Interviewer: A phenylalanine sits in a loop of our target, between a proline and a leucine, making an oily patch beside a helix. The protein is a response regulator receiver domain-containing protein from Hyphomicrobiales, possibly just one domain of it, and the binder is an 84-residue minibinder.

The target sequence is MWMGNRMRTIAVIDDNPSMLKGLDRLLSAHGFRVQTFTSAELFLENLAACEVDCLLLDIHLGGISGIDLQRRLTSSGTDLPVIFMTAIDNEATRQEAFDAGCVAYLRKPFLANLLIDAINKVP

The starting design is QRRFGEGDTPEDRAERRRLIAELEELFEELYDDPDVSLDDFNLLWNIFMYFSTPGNLSVEILRRMVAVLKRLRRRARRRRARRQ

This is the structural model for those sequences.
């Protein structure tokens, strides 16, 4: 049984506002609470105030990269599952993401069910 | 047809701009419409992902995307009308 009846909260980081709006609506329609951020820096500023169960994270952000954000979270002792998104299929970047410890890696464009399935596999 | 000058002519560029603007308007309308079913929203999302991913979208593909989104809008409007 899940811990209480708490709805799982997904934080989403992508520097494209239209992508964030679409993800907010998609995940909300599938029963998740969503918090969206246009940058890693904004997420870090709000991390202590947020109860987040999973991070959906674009690798290529304008400031701190998605992979660098994951490394910062790990080094600070934050145990937060990370799912990466990327438009760029690069073997080096894919390997770097898995070395940093992501739980899934989604290449854009991805179908709605692929994303929802990945999130549902997060313990 | 796609190969012959499509995307490079002034007419193709103007048509592409017009279709992109129409798609953006449809996305804005449909994302906030509570009468879009979950299945139709998944389709809306799938089209949005292709639209938003870097790459060349032909005028023909853009036209098909508009046609699909207009169909989703019509379905949502019919659902709303049935509730009233």
């Amino acid at each position: 049984m899940w811990m209480g009846n708490r709805m799982r909260t997904i934080a989403v980081i992508d520097d494209n506002p239209s992508m964030l709006k679409g993800l907010d609506r998609l995940l909300s329609a599938h029963g998740f609470r969503v918090q969206t951020f246009t940058s890693a820096e904004l997420f870090l500023e709000n991390l202590a105030a947020c109860e987040v169960d999973c991070l959906l994270l674009d690798i290529h952000l304008g400031g701190i990269s998605g992979i660098d954000l994951q490394r910062r979270l790990t080094s600070s002792g934050t145990d937060l599952p990370v799912i990466f998104m990327t438009a760029i299929d690069n073997e080096a970047t894919r390997q770097e993401a898995f070395d940093a410890g992501c739980v899934a890696y989604l290449r854009k464009p991805f179908l709605a069910n692929l994303l929802i399935d990945a999130i549902n596999k997060v313990p | 047809q796609r190969r012959f000058g499509e995307g490079d002519t002034p007419e193709d560029r103007a048509e592409r701009r017009r279709l992109i603007a129409e798609l953006e308007e449809l996305f804005e309308e449909l994302y906030d419409d509570p009468d879009v079913s979950l299945d139709d929203f998944n389709l809306l999302w799938n089209i949005f992902m292709y639209f938003s991913t870097p790459g060349n979208l032909s005028v023909e593909i853009l036209r098909r995307m508009v046609a699909v989104l207009k169909r989703l809008r019509r379905r949502a409007r019919r659902r709303r009308a049935r509730r009233q």

How do they meet?

Designer: That phenylalanine is the target's F110. The binder's second helix lies across its loop and the target helix running from S18 to H30, while the binder's first helix reaches the target's K21 and R25. All the structures and affinity changes here are computed, not measured.

Interviewer: Each step is compared with the current lead, initially the starting design. What does N42S do?

Designer: Predicted affinity falls. On the binder's second helix, N42 hydrogen bonds to the target's H30 and rests against A112. Serine is polar too, but probably too short: it loses the bond and only grazes the target.

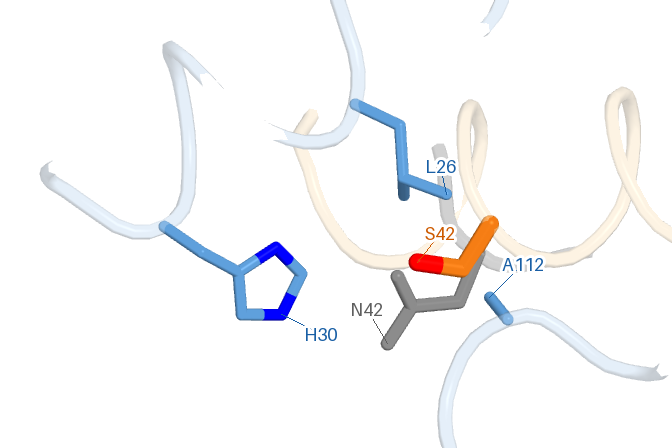
N42S is shown near L26, H30 and A112, with the old side chain gray, the new one orange and target residues blue. Here and below, any dashes link polar atoms that lie close in one sampled model; the text follows the consensus of the predictions, so the two can differ.

Interviewer: What about E28K/L38I?

Designer: The pair lowers predicted affinity. E28, on the first helix, gives up its salt bridge to the target's K21. On the second helix, L38 touches the target's A29 and H30, whereas isoleucine keeps only H30. Either change could be responsible.

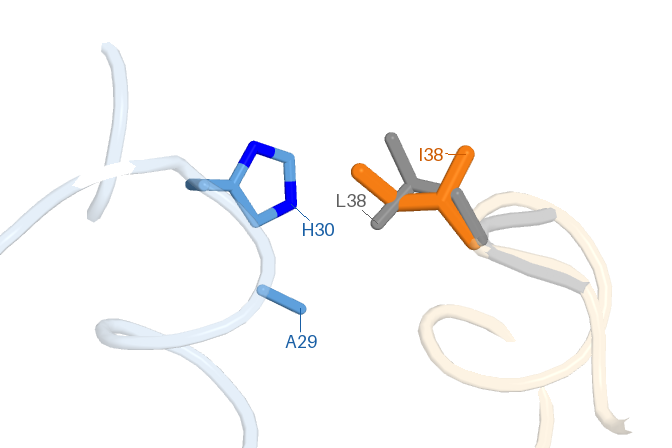
L38I is shown with the target's A29 and H30.

Interviewer: And E28K alone?

Designer: Predicted affinity falls again. Glutamate complements the positive charge of the target's K21, while lysine brings a like charge and finds no stable contact. The charge reversal is costly even without L38I.

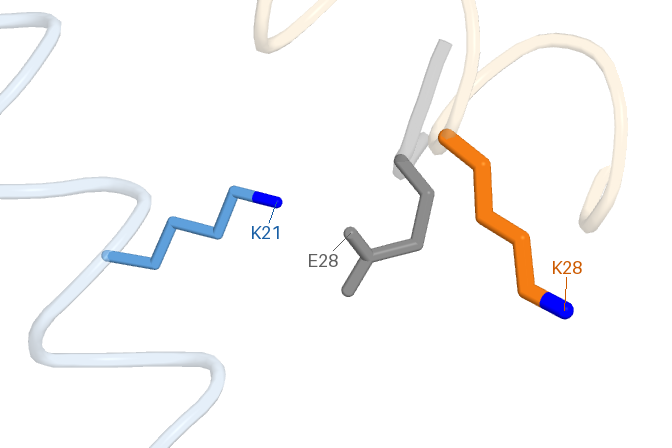
E28K is shown beside the target's K21.

Interviewer: How does L38M fare?

Designer: It reduces predicted affinity. Methionine still lies against the target's A29 and H30, but the binder's N42 loses its hydrogen bond to H30. The longer, more flexible side chain may disturb that neighboring interaction.

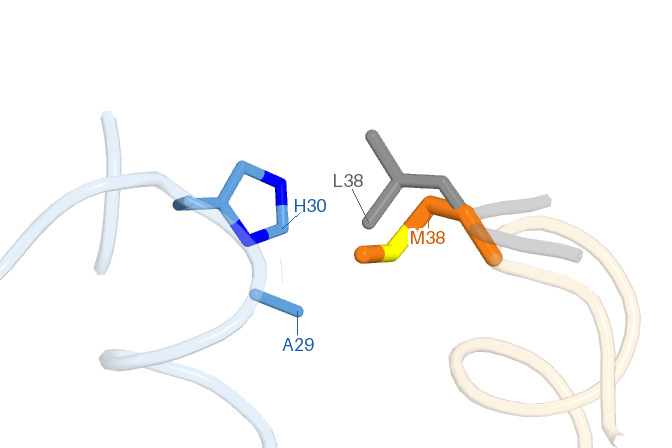
L38M is shown with the target's A29 and H30.

Interviewer: What happens with F48W/M49Y?

Designer: Predicted affinity falls sharply. Both sit on the second helix, where F48 covers the target's S18 and M19, and M49 fits among M19, K108, P109 and F110. With the larger rings, the binder cannot be placed reliably, so there are no new contacts to interpret. Crowding is plausible, but unconfirmed.

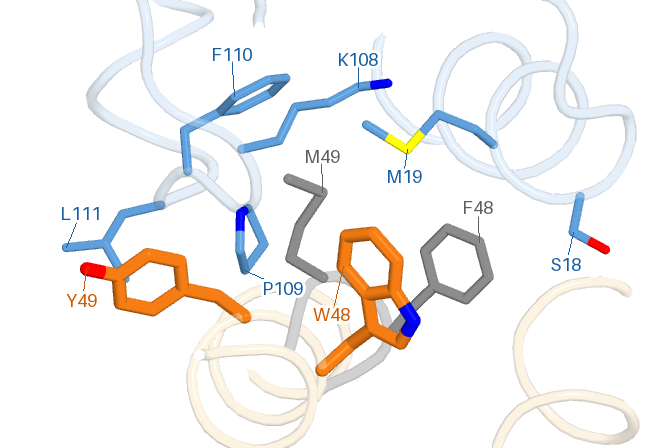
F48W/M49Y is shown with the target's S18, M19 and K108 through L111.

Interviewer: And F48I/P54D?

Designer: Predicted affinity goes down. Isoleucine fails to keep the ring's contact with the target's S18 and M19. P54, in a binder loop, only brushes the target's A87, and aspartate makes no lasting contact. The binder's Y31 gains a hydrogen bond to the S18 backbone while E28 loses its salt bridge, suggesting a wider shift that I can't assign to either change.

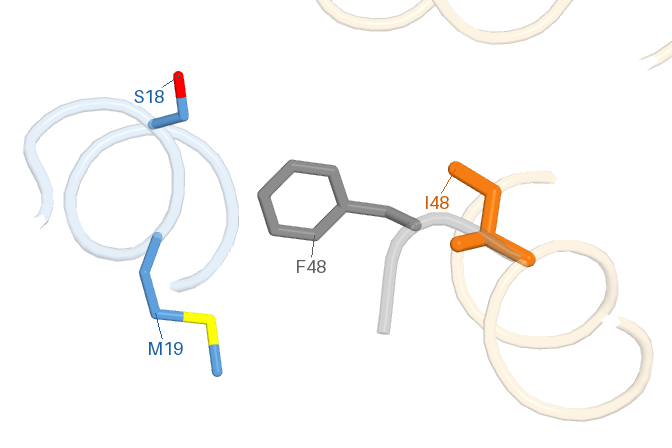
F48I is shown near the target's S18 and M19.

Interviewer: What does W45F do?

Designer: Predicted affinity rises, and this becomes the current lead. In the middle of the second helix, tryptophan contacts the target's M19, G22, L23, L26, F110 and A112, and hydrogen bonds to the F110 backbone. Phenylalanine gives up that bond and M19 but keeps the rest. The smaller ring may sit more comfortably in this hydrophobic hollow, though the contacts alone don't explain the gain.

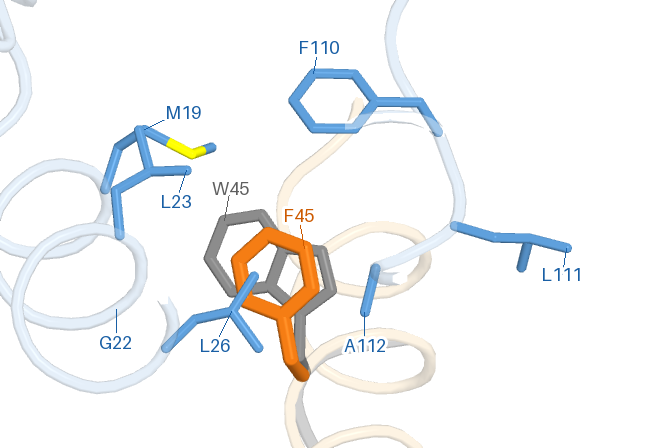
W45F is shown among the target's M19, G22, L23, L26, F110 and A112.

Interviewer: With F45 carried forward, what about N42M/F48N?

Designer: Together they lower predicted affinity. Methionine touches the target's H30 and A112 without asparagine's hydrogen bond, while N48 trades packing on S18 and M19 for a hydrogen bond to S18. Elsewhere, the binder's D33 and V36 gain backbone bonds to the target's R25, but E28 loses its salt bridge and L38 slips off A29. The two changes can't be separated here.

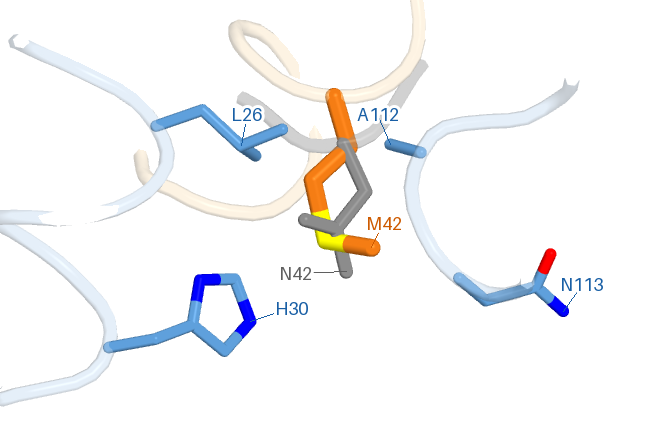
N42M is shown with the target's L26, H30, A112 and N113.

Interviewer: How about F48Y/M49L?

Designer: There is a large fall in predicted affinity. Tyrosine keeps the packing on the target's S18 and M19 and adds hydrogen bonds to their backbone. But leucine at 49 loses the target's K108, F45 loses F110, and L38 loses A29. New hydrogen bonds don't guarantee a better overall fit.

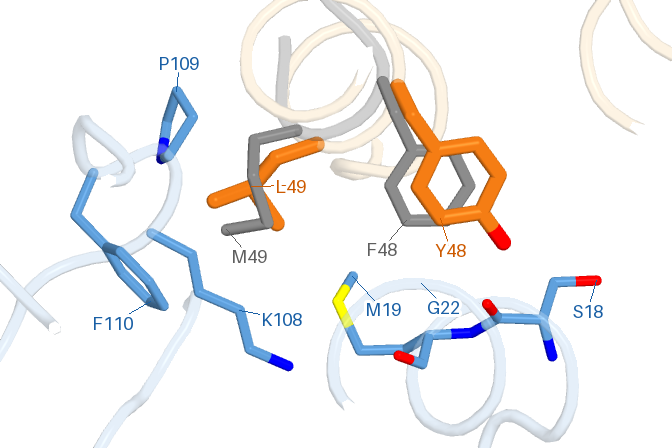
F48Y/M49L is shown with the target's S18, M19, G22, K108, P109 and F110.

Interviewer: And M49L by itself?

Designer: Predicted affinity falls steeply, so this change could account for the previous result. Leucine touches the same target residues as methionine, M19, K108, P109 and F110, which leaves the loss unexplained by contacts. My inference is that a slender, unbranched chain fits this space better.

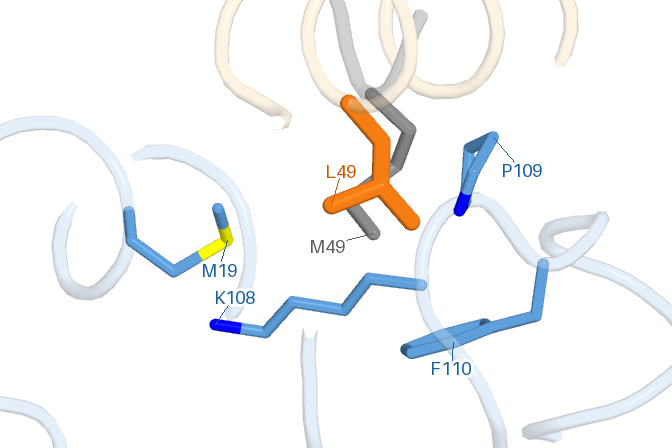
M49L is shown among the target's M19, K108, P109 and F110.

Interviewer: What comes of F48R?

Designer: A drop in predicted affinity. Arginine hydrogen bonds to the target's S18 but gives up the ring's packing on S18 and M19, and the binder's T53 loses contact with P109. The bond apparently doesn't repay those losses.

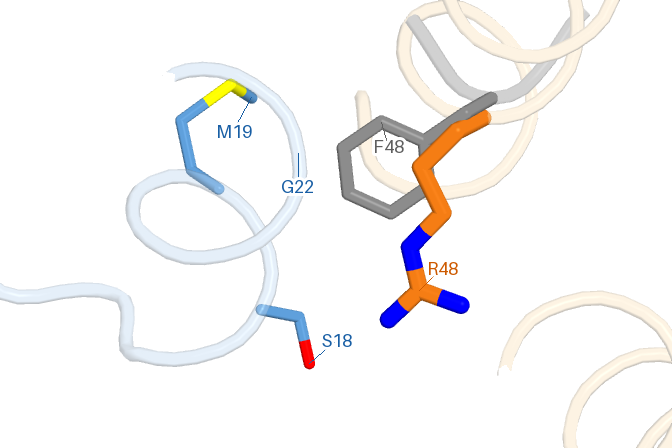
F48R is shown near the target's S18, M19 and G22.

Interviewer: And F48H?

Designer: That raises predicted affinity, so H48 joins F45 in the current lead. Histidine lets go of the target's M19, but both rests on S18 and hydrogen bonds to it. Asparagine and arginine offer the bond without the packing. A compact polar ring seems well suited to lying against this serine.

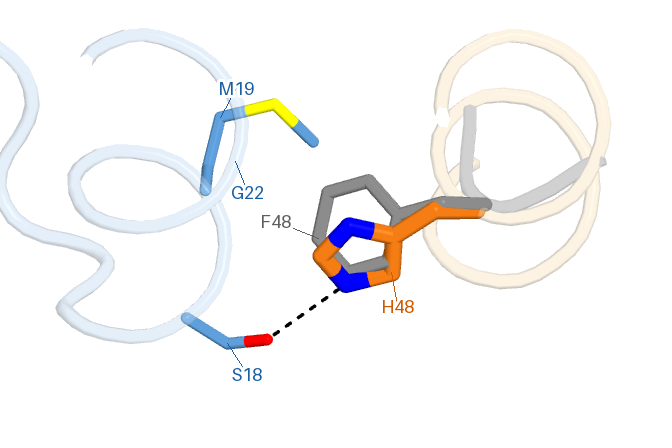
F48H is shown near the target's S18, M19 and G22.

Interviewer: What does F45V do?

Designer: Predicted affinity plunges. The phenylalanine spans the target's G22, L23, L26, F110 and A112, and with valine no dependable binding arrangement emerges. Valine is probably too small to fill the hollow, so the benefit of shrinking this side chain has a limit.

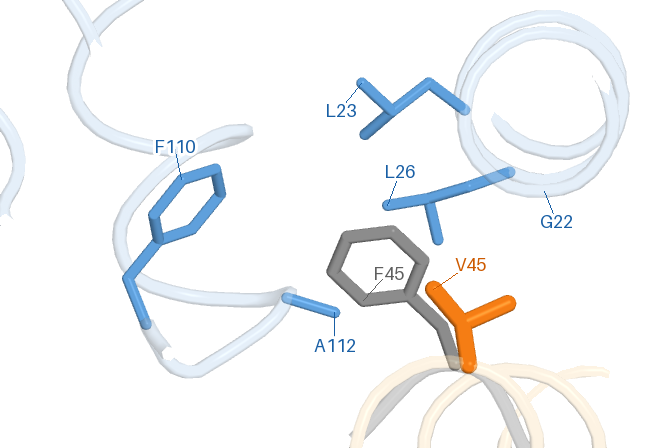
F45V is shown with the target's G22, L23, L26, F110 and A112.

Interviewer: What about P54Y?

Designer: Predicted affinity is about unchanged, and the current lead stays. The loop proline skims the target's A87, while tyrosine settles against P109. That added contact at the rim seems to contribute little on balance.

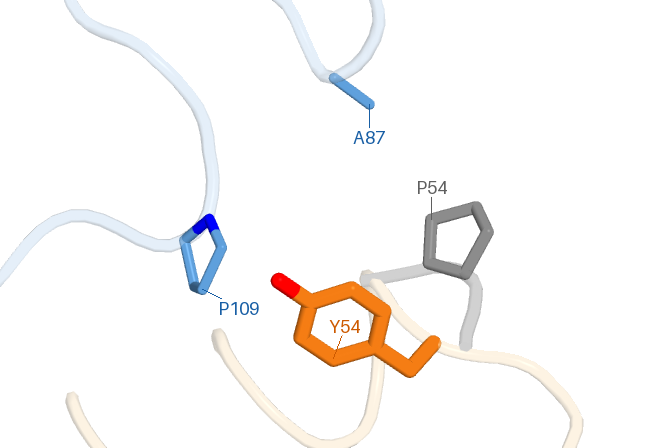
P54Y is shown with the target's A87 and P109.

Interviewer: And M49L/S52F?

Designer: Predicted affinity falls a long way. S52, at the end of the second helix, hardly reaches the target's M19, and phenylalanine there lies against S18. Meanwhile H48 loses its bond to S18, and L49 loses K108. Since M49L is so costly alone, this says little about S52F.

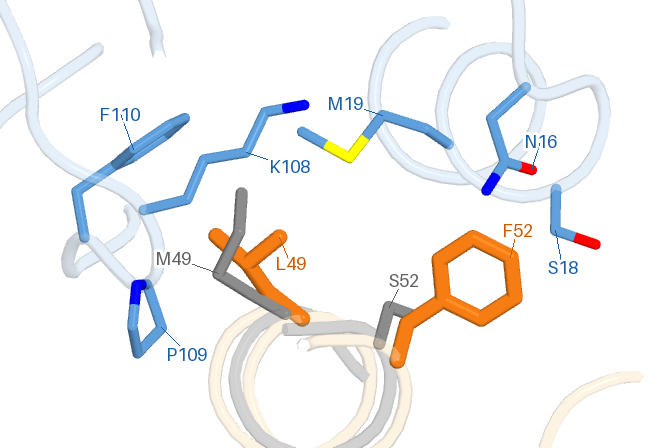
M49L/S52F is shown with the target's N16, S18, M19, K108, P109 and F110.

Interviewer: How does L38F/P54N turn out?

Designer: Predicted affinity declines. Phenylalanine keeps leucine's contacts with the target's A29 and H30, but N42 loses its bond to H30, as with L38M. Asparagine at 54 gives up proline's faint touch on A87 and gains nothing steady. I suspect the bulk at 38, though this pair doesn't isolate it.

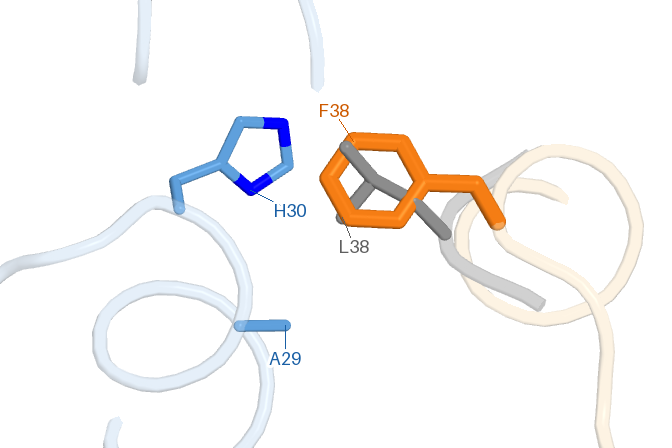
L38F is shown with the target's A29 and H30.

Interviewer: And L38N?

Designer: It brings a large drop in predicted affinity. Asparagine loses the target's H30 and scarcely reaches A29. The binder's D33 and V36 gain backbone bonds to R25, but E28 loses its salt bridge, Y31 its packing on R25, and F41 its contact with A29. Leucine's hydrophobic shape probably helps seat this end of the helix.

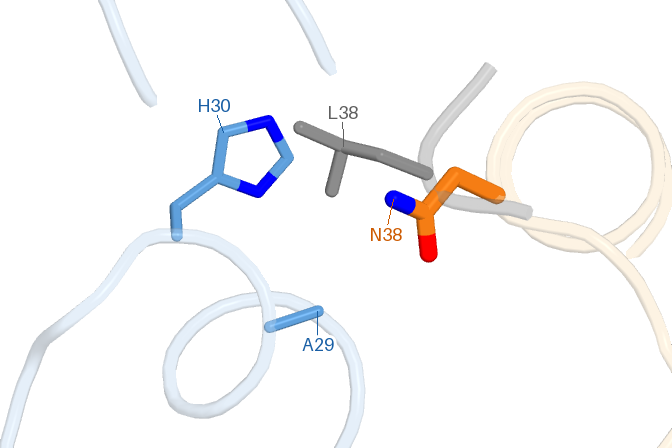
L38N is shown near the target's A29 and H30.

Interviewer: What about F41V/S52L?

Designer: Predicted affinity rises, making this the current lead. On the second helix, F41 touches the target's A29 in the previous lead, whereas valine nestles against R25 and L26. Leucine at 52 covers S18 and M19, where serine barely reaches. Y31 gains packing on the target's K21 and D33 a backbone bond to R25, while H48 loses its bond to S18. Closer hydrophobic packing may outweigh that loss, but neither change can take the credit alone.

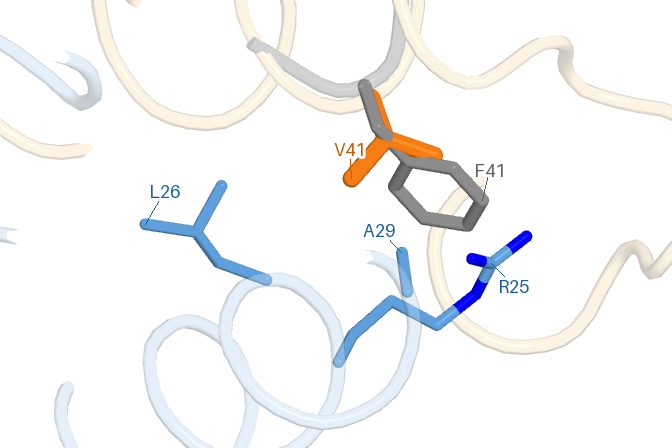
F41V is shown with the target's R25, L26 and A29.

Interviewer: Which design comes out best overall?

Designer: That one, carrying F41V/W45F/F48H/S52L. Its predicted affinity is far above the starting design's, and its interface is modelled with confidence.

Its sequence is QRRFGEGDTPEDRAERRRLIAELEELFEELYDDPDVSLDDVNLLFNIHMYFLTPGNLSVEILRRMVAVLKRLRRRARRRRARRQ

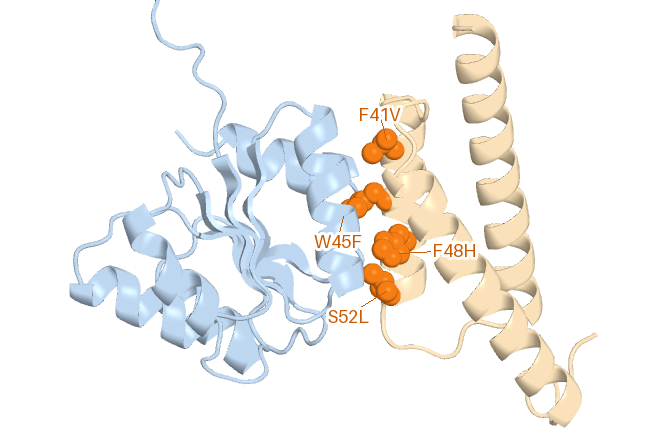
The final complex is shown with the target pale blue, the binder pale orange and the side chains that differ from the start as orange spheres.

Interviewer: So what does this target want from a binder?

Designer: The predictions favor a hydrophobic center of the right shape. Phenylalanine at binder position 45 suits the hollow between the target's helix and F110, better than tryptophan and far better than valine. Methionine at 49 suits the space between the target's M19 and P109, where even leucine is costly.

Around that center, they favor leucine at 38 against the target's A29 and H30, asparagine at 42 to hydrogen bond with H30, and histidine at 48 against S18. Valine at 41 and leucine at 52 are favored as a pair. The target's K21 calls for an acidic partner at 28. The binder's Y31, D32 and N46 keep their contacts in the final design, but are never varied, and position 54 offers no predicted gain.

The predictions argue against a positive charge facing K21, a polar or bulkier residue at 38, a shorter one at 42, and enlarging 48 and 49 together. They also warn against trading close packing for a hydrogen bond alone.